# Editing a nanobody against holo-(acyl carrier protein) synthase 2

The target is holo-(acyl carrier protein) synthase 2 from Enterobacteriaceae, or possibly one domain of it. The binding site spans a strand near its N-terminus, a nearby loop and one face of a helix.

Target sequence: MATHFARGILKDGHLLSVRLSSTSHNIARQLPAYRRTRYLASRALLAELLFMLYGISELPEIVTQKEGKPFFKDSHLPDFSIAYAGNIVGVALTTEGQCGLDMELLRVLRNTPQATMMEKLSIYQ

Starting nanobody, 113 residues: DVQLQASGGGSVQAGGSLRLSCVASQNVFNGYYSGWYRQVPGSQRERVALISSILEYYAGSVEGRFTISRDNAKNSIYLQMNNLKPEDSAVYYCRALASRVYWGQGTQVTVSS

The two are predicted to dock like this:
């Protein structure tokens, strides 16, 4: 049983993966541009993480709920949580139950924001 | 023939910090996943942190405490380890995936309580 974390940086507003399905791209096209970028980035990051850990070549089907976070339709796959902070996307993945991920950019004095991250990963049974 | 040289290990008290470096004799860190693994005697080598052009990966046990970075101009990757714990004690190996897999010889990290 394990818990994993990955983060990616949006490059020119994008983080892309060849492992996304046509379904994911179709959903993204129906979103406003600022949500589209985050949607694709989170799914690309998740897809690349699954490939790195398990050799899964295409992002599996994800169920979107009216309430609650999305989850894989295949109940044998791990639970995951997605978070965003500025141009950074994060994904947590766990086989230890359910997880939640929060991310926040921190700012310092000098009238210039610095990209310092705070992540909170929670595991629920 | 590519050689990876890991350094920066040592002994520290819990809560301390160390910075590991891995220098390659050739440019091998600009491709697929490269990074750091660790091994405790009697256990399998485990992933600690990996980096690519797309993502940074961290094992859950080190998330928020460790930061991987890469400097392609210096043929180097680094691991900044903060808030170290006794369970972080291990031999740390750097790894590059290029034309084949290359491993460094390892650097010992020992964290005392």
């Amino acid at each position: 049983m394990a818990t994993h974390f990955a983060r990616g940086i949006l490059k020119d507003g994008h983080l892309l993966s060849v492992r996304l399905s046509s379904t994911s791209h179709n959903i993204a096209r129906q979103l406003p541009a600022y949500r589209r970028t985050r949607y694709l980035a989170s799914r690309a990051l998740l897809a690349e993480l699954l490939f790195m850990l398990y050799g899964i070549s295409e992002l599996p089907e994800i169920v979107t709920q009216k309430e609650g976070k999305p989850f894989f339709k295949d109940s044998h796959l791990p639970d995951f949580s997605i978070a965003y902070a500025g141009n950074i996307v994060g994904v947590a993945l766990t086989t230890e139950g359910q997880c939640g991920l929060d991310m926040e950019l921190l700012r310092v004095l000098r009238n210039t924001p610095q990209a310092t991250m705070m992540e909170k990963l929670s595991i629920y049974q | 023939d590519v050689q990876l040289q890991a350094s920066g290990g040592g002994s520290v008290q819990a809560g301390g910090s160390l910075r590991l470096s891995c220098v390659a004799s050739q440019n091998v860190f600009n491709g697929y996943y490269s990074g750091w693994y660790r091994q405790v005697p009697g256990s399998q080598r485990e992933r600690v942190a990996l980096i690519s052009s797309i993502l940074e990966y961290y094992a859950g046990s080190v998330e928020g405490r460790f930061t991987i970075s890469r400097d392609n101009a210096k043929n180097s990757i680094y691991l900044q380890m903060n808030n170290l714990k006794p369970e972080d004690s291990a031999v740390y190996y750097c790894r590059a995936l290029a034309s084949r897999v290359y491993w460094g010889q390892g650097t010992q990290v020992t964290v005392s309580s």

All structures and binding outcomes here are computed, with none measured in a laboratory. Numbering runs sequentially along each chain and follows no antibody scheme.

At the start, the binder's CDR2 and adjoining framework pair with the target's strand through backbone hydrogen bonds, while several side chains reach the helix. Each variant is built from the best design so far, called the reference, and compared with it.

## 1. L55G/E56A

Binder Leu55 rests against target Leu45 and Glu48, while binder Glu56 holds target Arg7 through packing, a salt bridge and a backbone hydrogen bond. Does L55G/E56A gain or lose affinity?

It is predicted to lose a great deal, and no reliable complex emerges. Removing both a hydrophobic side chain and a charge pair probably leaves too little grip.

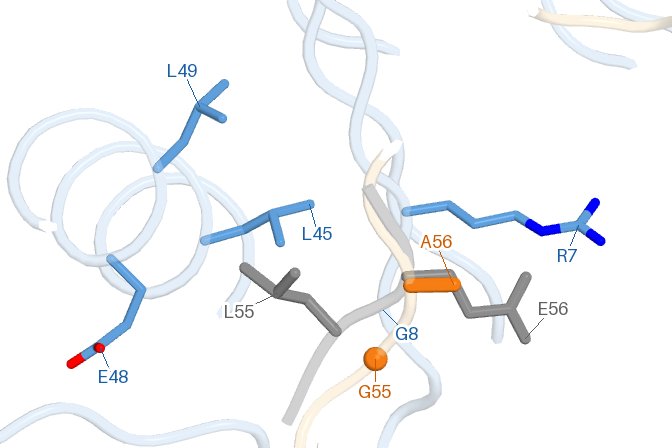
L55G/E56A laid onto the reference's pose near target Arg7, Leu45 and Glu48, with old side chains gray, new ones orange and target residues blue. Here and below, any dashes link polar atoms that lie close in one sampled model; the text goes by what most predictions agree on, which may be fewer bonds.

## 2. Y33I/Y58H

Binder Tyr33 touches target Met52, and binder Tyr58 lies against target Phe5, bonding to its backbone. Is it fair to call Y33I/Y58H a better binder?

No, predicted binding is far worse, with no dependable placement. The more polar histidine may suit Phe5 poorly, but the edits cannot be separated.

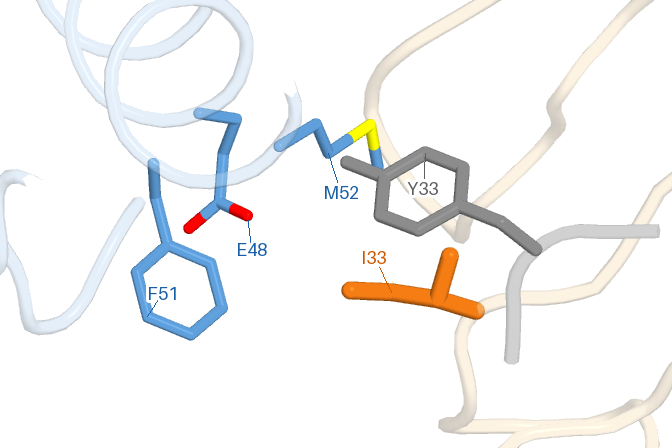
Y33I beside target Glu48, Phe51 and Met52.

## 3. Y33H/L55R

Binder Tyr33 and Leu55 both meet the target's helix, the first at Met52 and the second at Leu45 and Glu48. Would dropping Y33H/L55R mean missing a better binder?

No, modelled binding declines sharply and the pose is uncertain. Arginine could in principle pair with Glu48, but its charge may be unwelcome beside Leu45.

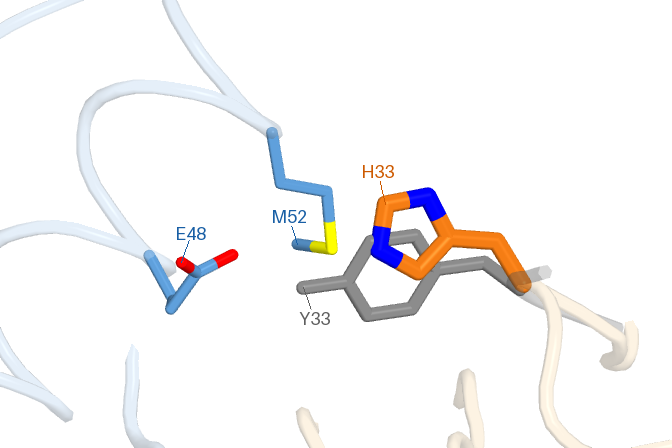
Y33H overlaid on the reference's pose near target Glu48 and Met52.

## 4. L50T/L55W/Y58F

Binder Leu50 contacts target Met52, binder Leu55 meets target Leu45 and Glu48, and binder Tyr58 pairs with target Phe5. Is L50T/L55W/Y58F positive, negative or null for affinity?

Positive, by prediction, and it becomes the reference. Trp55 spreads across target Ala6, Leu45, Glu48, Leu49 and Met52. Phe58 keeps the Phe5 contacts, while Thr50 only grazes Met52. Elsewhere in the binder, Arg47 gains contact with Met52 and Ile54 leaves Glu48. The broad indole covering a mostly hydrophobic patch is a plausible cause, though no edit is isolated.

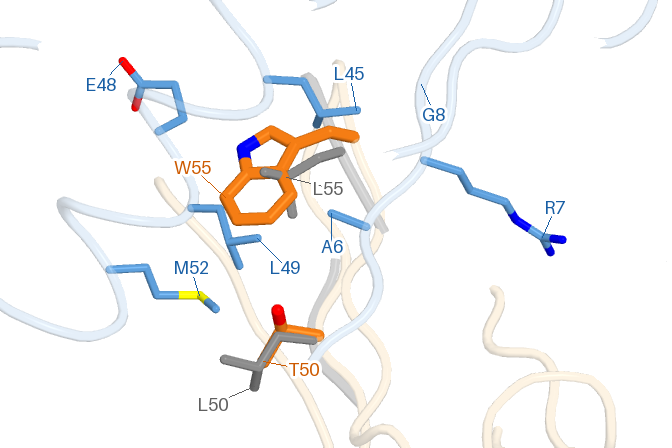
L55W and L50T with target Ala6, Leu45, Glu48, Leu49 and Met52.

## 5. I54W/W55R/F58Y

Binder Ile54 now touches target His14, with Trp55 on the target's Ala6 and helix, and Phe58 on its Phe5. Does I54W/W55R/F58Y improve binding?

No, computed binding is much worse, without a convincing pose. Tyrosine served at 58 in the starting design, so suspicion falls on the charge at 55 or the bulk at 54.

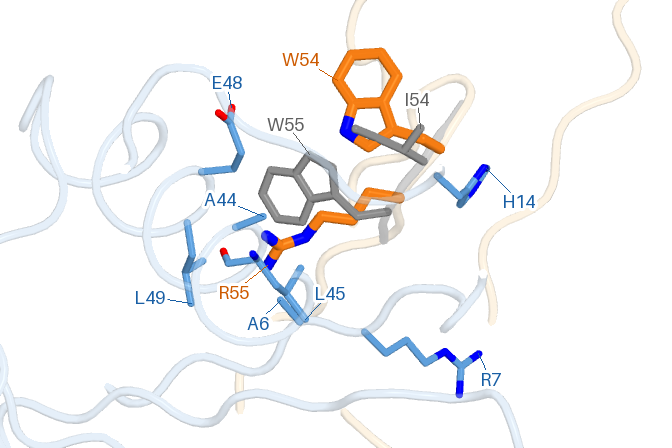
W55R and I54W placed on the reference's pose near target His14, Leu45 and Glu48.

## 6. A59H/R100K

Binder Ala59 just brushes target Thr3, and Arg100 in CDR3 has no lasting target contact. Does A59H/R100K gain or lose affinity?

It gains predicted affinity, and both edits carry forward. His59 still only brushes Thr3 and Lys100 finds no steady partner, so the contacts do not explain the gain.

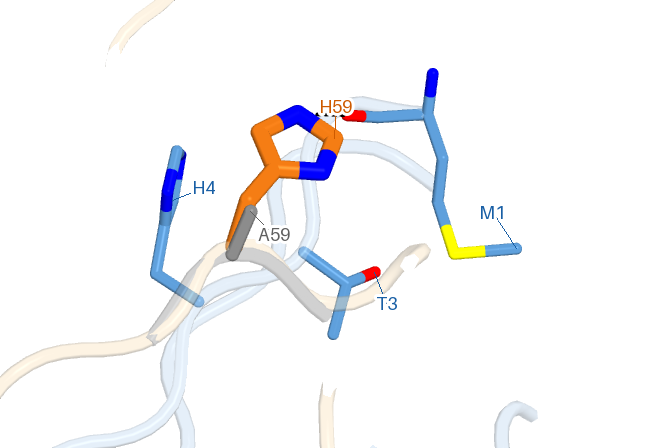
A59H near target Met1, Thr3 and His4.

## 7. Y33F/Y57K

Binder Tyr33 now hydrogen-bonds to target Glu48 and touches Met52. Binder Tyr57 hydrogen-bonds to target His4 and nestles among His4, Leu49, Met52 and Leu53. Would you agree that Y33F/Y57K binds better?

No, it is expected to bind far worse, and its placement is unresolved. A likely cost is putting charged lysine among hydrophobic residues that previously met a ring.

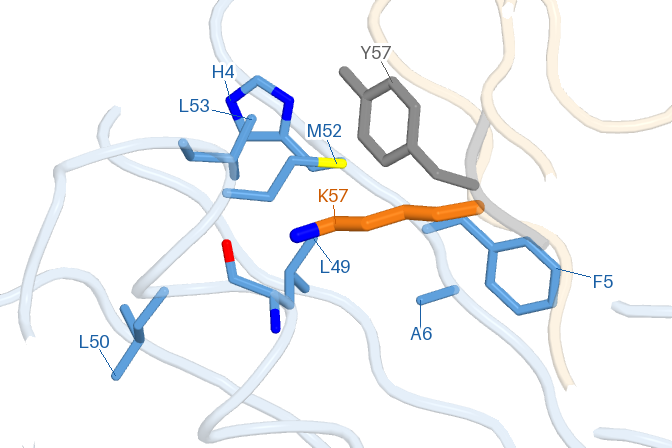
Y57K set onto the reference's pose among target His4, Leu49, Met52 and Leu53.

## 8. W55R/F58W/H59V

Binder Trp55 spans target Ala6 and the helix, while binder Phe58 bonds to target Phe5 and His59 skims target Thr3. Would skipping W55R/F58W/H59V overlook an improvement?

No, predicted binding falls steeply, leaving no trustworthy pose. Arginine at 55 again accompanies a large loss, suggesting that the patch disfavors it, although other edits are always present.

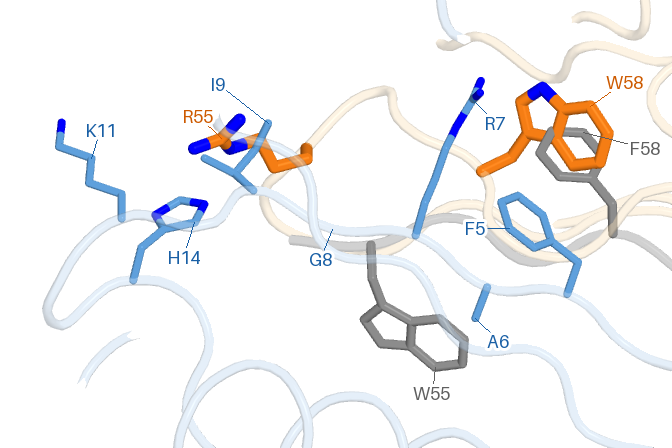
W55R and F58W on the reference's pose near target Phe5, Ala6 and Arg7.

## 9. I54L/Y57L

Binder Ile54 lies against target His14 and Leu15, and binder Tyr57 bridges target His4 and the helix. How does I54L/Y57L rate for affinity?

Strongly negative, the prediction says. Leu54 keeps only His14. Leu57 retains the tyrosine's packing partners and adds target Ala6, but lacks the His4 hydrogen bond. Binder Trp55 loses Ala6 and Leu49 on the target, although binder Thr50 gains target Met52. Hydrophobic contact alone may be insufficient at 57.

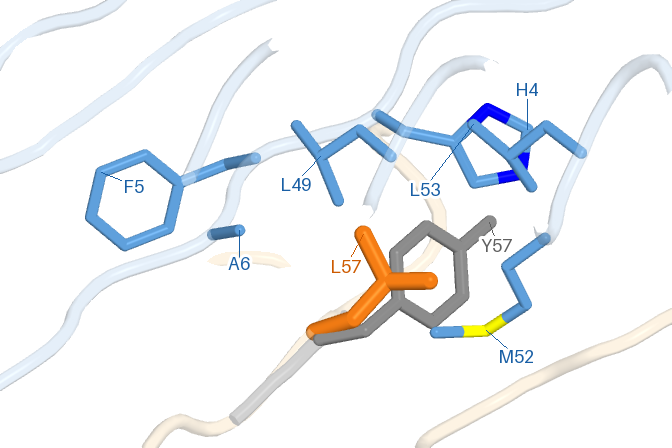
Y57L among target His4, Ala6, Leu49, Met52 and Leu53.

## 10. Y33Q/L97D

Binder Tyr33 engages target Glu48 and Met52, whereas Leu97 in CDR3 has no regular partner. Does Y33Q/L97D make the nanobody bind better?

Yes, modelled binding goes up, making this the reference. Neither Gln33 nor Asp97 touches the target consistently, so the gain has no evident contact explanation. Tyr33 appears dispensable, which hints that earlier losses involving it arise from the accompanying edits.

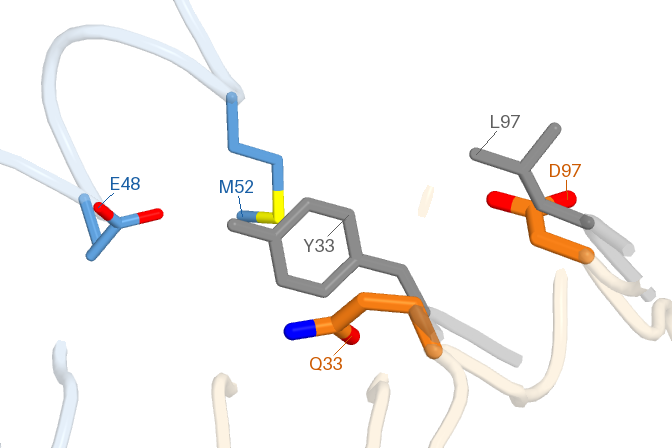
Y33Q/L97D with target Glu48 and Met52.

## 11. Y57S/F58V

Binder Tyr57 sits between target His4 and the helix, and binder Phe58 lies along target Phe5. Does affinity rise or fall with Y57S/F58V?

Predicted affinity falls a long way, and no credible complex appears. Replacing adjacent rings with small side chains probably leaves hydrophobic surface uncovered.

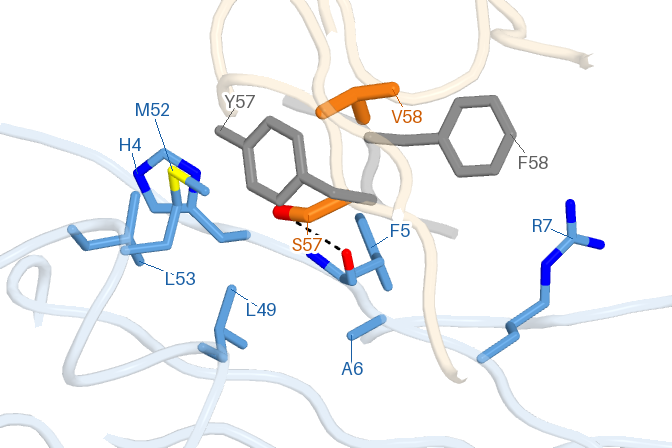
Y57S/F58V near target His4, Phe5, Leu49 and Met52.

## 12. S53G/I54L/E56D

Binder Ser53 grazes target His14, Ile54 leans on the target's His14 and Leu15, and Glu56 pairs with its Arg7. Does the claim that S53G/I54L/E56D binds better hold up?

No, it is computed to be about equal, so the reference stays. Asp56 preserves the backbone bond and salt bridge, suggesting that either acid serves. Gly53 and Leu54 touch the target only lightly. Binder Gln33 picks up target Met52, and binder Arg47 bonds to that residue's backbone.

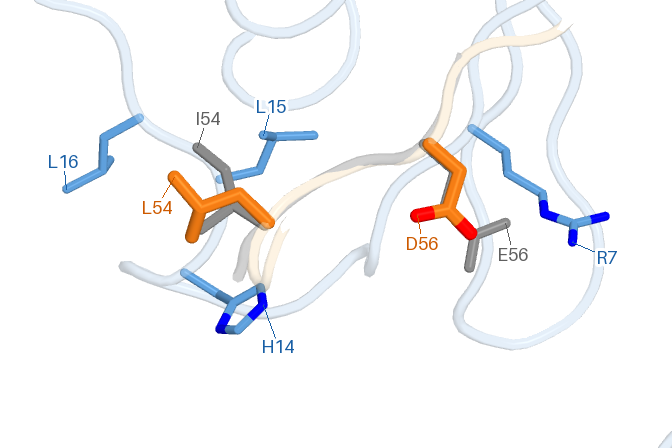
E56D and I54L beside target Arg7, His14 and Leu15.

## 13. S53N/W55S/Y57F

Binder Ser53 skims target His14, while binder Trp55 and Tyr57 cover the helix, the latter bonding to target His4. Would discarding S53N/W55S/Y57F sacrifice a better binder?

No, expected binding drops heavily, with no settled pose. Serine cannot cover the indole's patch and phenylalanine lacks tyrosine's hydroxyl, so either loss could contribute.

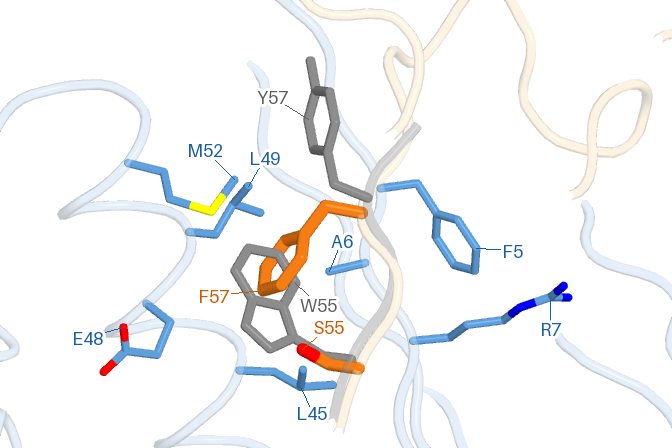
Y57F and W55S with target Ala6, Leu45, Leu49 and Met52.

## 14. E56Q/Y57W

Binder Glu56 forms a salt bridge with target Arg7, and binder Tyr57 contacts target His4, Leu49, Met52 and Leu53. Is E56Q/Y57W favorable, unfavorable or neutral?

Very unfavorable for predicted affinity. Gln56 still hydrogen-bonds to Arg7 and lies against it, but the charge pair is gone. Trp57 bonds to His4 yet misses Leu53, and binder Glu63 now touches the likewise negative target Glu119. The lost salt bridge or the altered ring fit may be responsible.

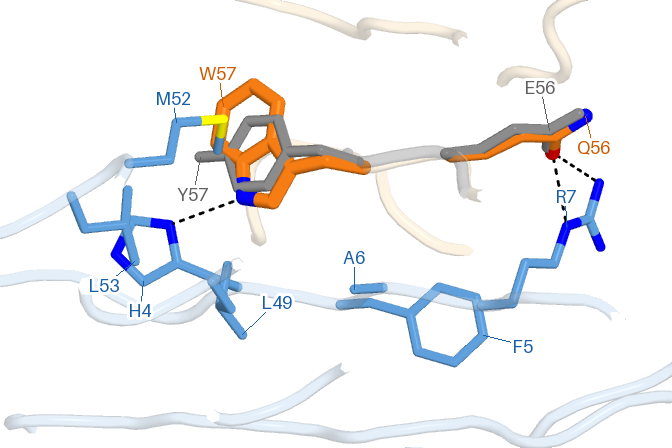
E56Q/Y57W near target His4, Arg7, Met52 and Leu53.

## 15. I54S/H59N

Binder Ile54 contacts target His14 and Leu15, and binder His59 brushes target Ala2, Thr3 and His4. Does I54S/H59N help binding?

No, modelled binding stays about the same, and neither edit is kept. Ser54 and Asn59 make only glancing contacts, while binder Trp55 gains target Leu15. Close packing by residue 54 seems optional.

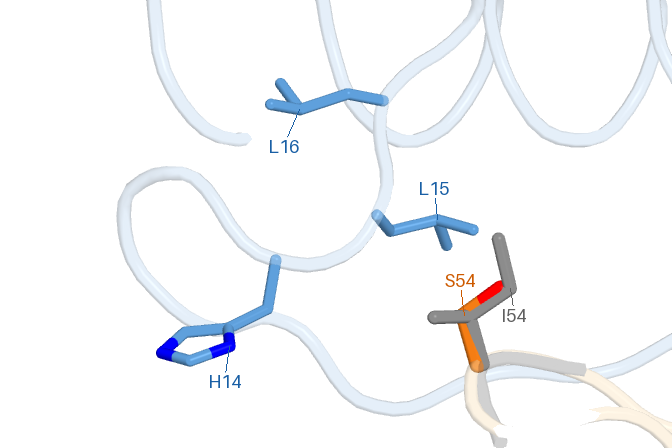
I54S beside target His14, Leu15 and Leu16.

## 16. W55N/H59L

Binder Trp55 covers target Ala6 and the helix, while binder His59 lightly meets the target's N-terminal residues. Does W55N/H59L gain or lose affinity?

It loses much of its predicted affinity and cannot be placed reliably. Since 59 accepts several side chains, the likelier cause is small, polar asparagine replacing the indole.

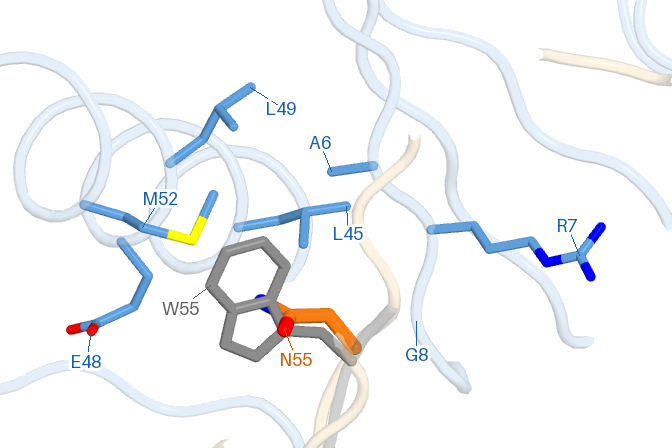
W55N superimposed on the reference's pose near target Ala6, Leu45, Leu49 and Met52.

## 17. T50V/Y57R/H59R

Binder Thr50 grazes target Met52, Tyr57 fills the space between the target's His4 and helix, and His59 skims its N-terminal residues. Can T50V/Y57R/H59R be called a better binder?

No, computed binding is far worse and the pose doubtful. As with lysine, a flexible, charged side chain at 57 probably suits this hydrophobic spot poorly, though the other edits may contribute.

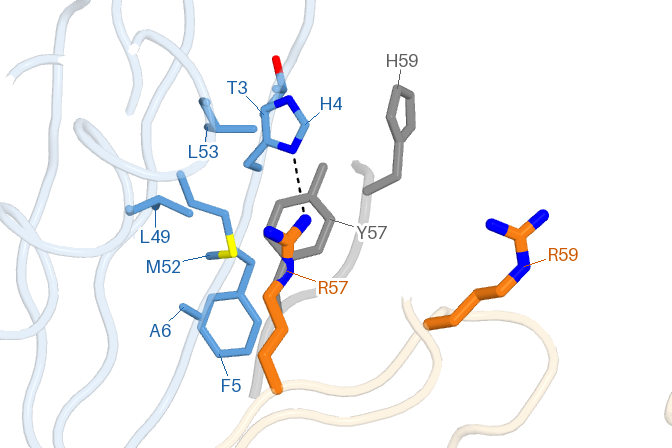
Y57R and H59R near target Thr3, His4, Leu49 and Leu53.

## 18. T50G/F58D

Binder Thr50 scarcely reaches target Met52, and binder Phe58 rests on target Phe5 while bonding to its backbone. Would leaving out T50G/F58D forfeit an improvement?

No, predicted binding declines greatly, with no clear docking arrangement. Aspartate is plausibly a poor neighbor for the Phe5 ring, and glycine may loosen the binder's strand.

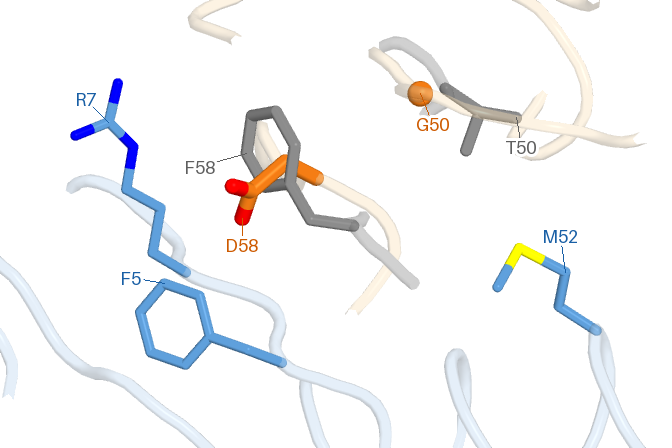
T50G/F58D with target Phe5, Arg7 and Met52.

## 19. I54T/F58L

Binder Ile54 touches target His14 and Leu15, and binder Phe58 pairs with target Phe5. Is I54T/F58L positive, negative or null?

Null, most likely, as predicted binding is about equal, and the reference stands. Thr54 keeps His14, and Leu58 keeps the backbone bond without packing against Phe5. Binder Arg47 bonds to the backbone of target Met52, and binder Trp55 gains target Leu15. A ring at 58 appears unnecessary, though these additions may compensate.

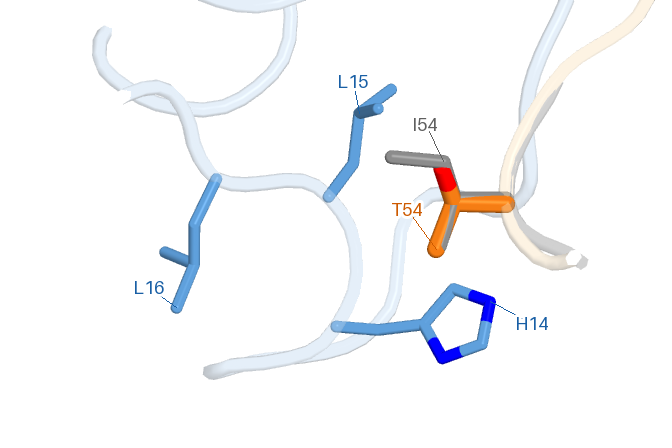
I54T beside target His14, Leu15 and Leu16.

## What does this target want from a binder?

The best design is variant 10, which carries Y33Q/L50T/L55W/Y58F/A59H/L97D/R100K and is predicted to bind far better than the start, with a confidently modelled interface.

Final sequence: DVQLQASGGGSVQAGGSLRLSCVASQNVFNGYQSGWYRQVPGSQRERVATISSIWEYFHGSVEGRFTISRDNAKNSIYLQMNNLKPEDSAVYYCRADASKVYWGQGTQVTVSS

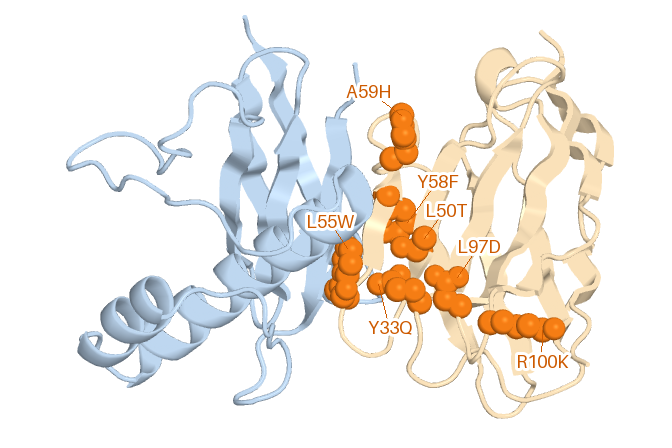
The whole final complex, with the target pale blue, the binder pale orange and side chains that differ from the start as orange spheres.

The predictions favor a binder that pairs along the target's strand, with binder residues 56, 58 and 60 making backbone hydrogen bonds to target Arg7, Phe5 and Thr3, respectively. In the framework, binder Arg47 and Glu63 add contacts with target Met52 and Phe5.

Side-chain preferences are inferences, because every variant combines edits. Binder positions 55 to 58 appear to carry the interface. The predictions favor tryptophan at 55 to cover target Ala6 and the helix, and glutamate or aspartate at 56 for target Arg7. They favor tyrosine at 57, which bonds to target His4 while fitting against Leu49, Met52 and Leu53, and a hydrophobic residue such as phenylalanine or leucine at 58. Positions 54 and 59 are more forgiving, and 33 needs no ring.

The predictions argue against small or positively charged residues at 55, removing the negative charge at 56, and aspartate at 58. They also argue against replacing Tyr57, since every variant that does so fares far worse, even with another aromatic residue.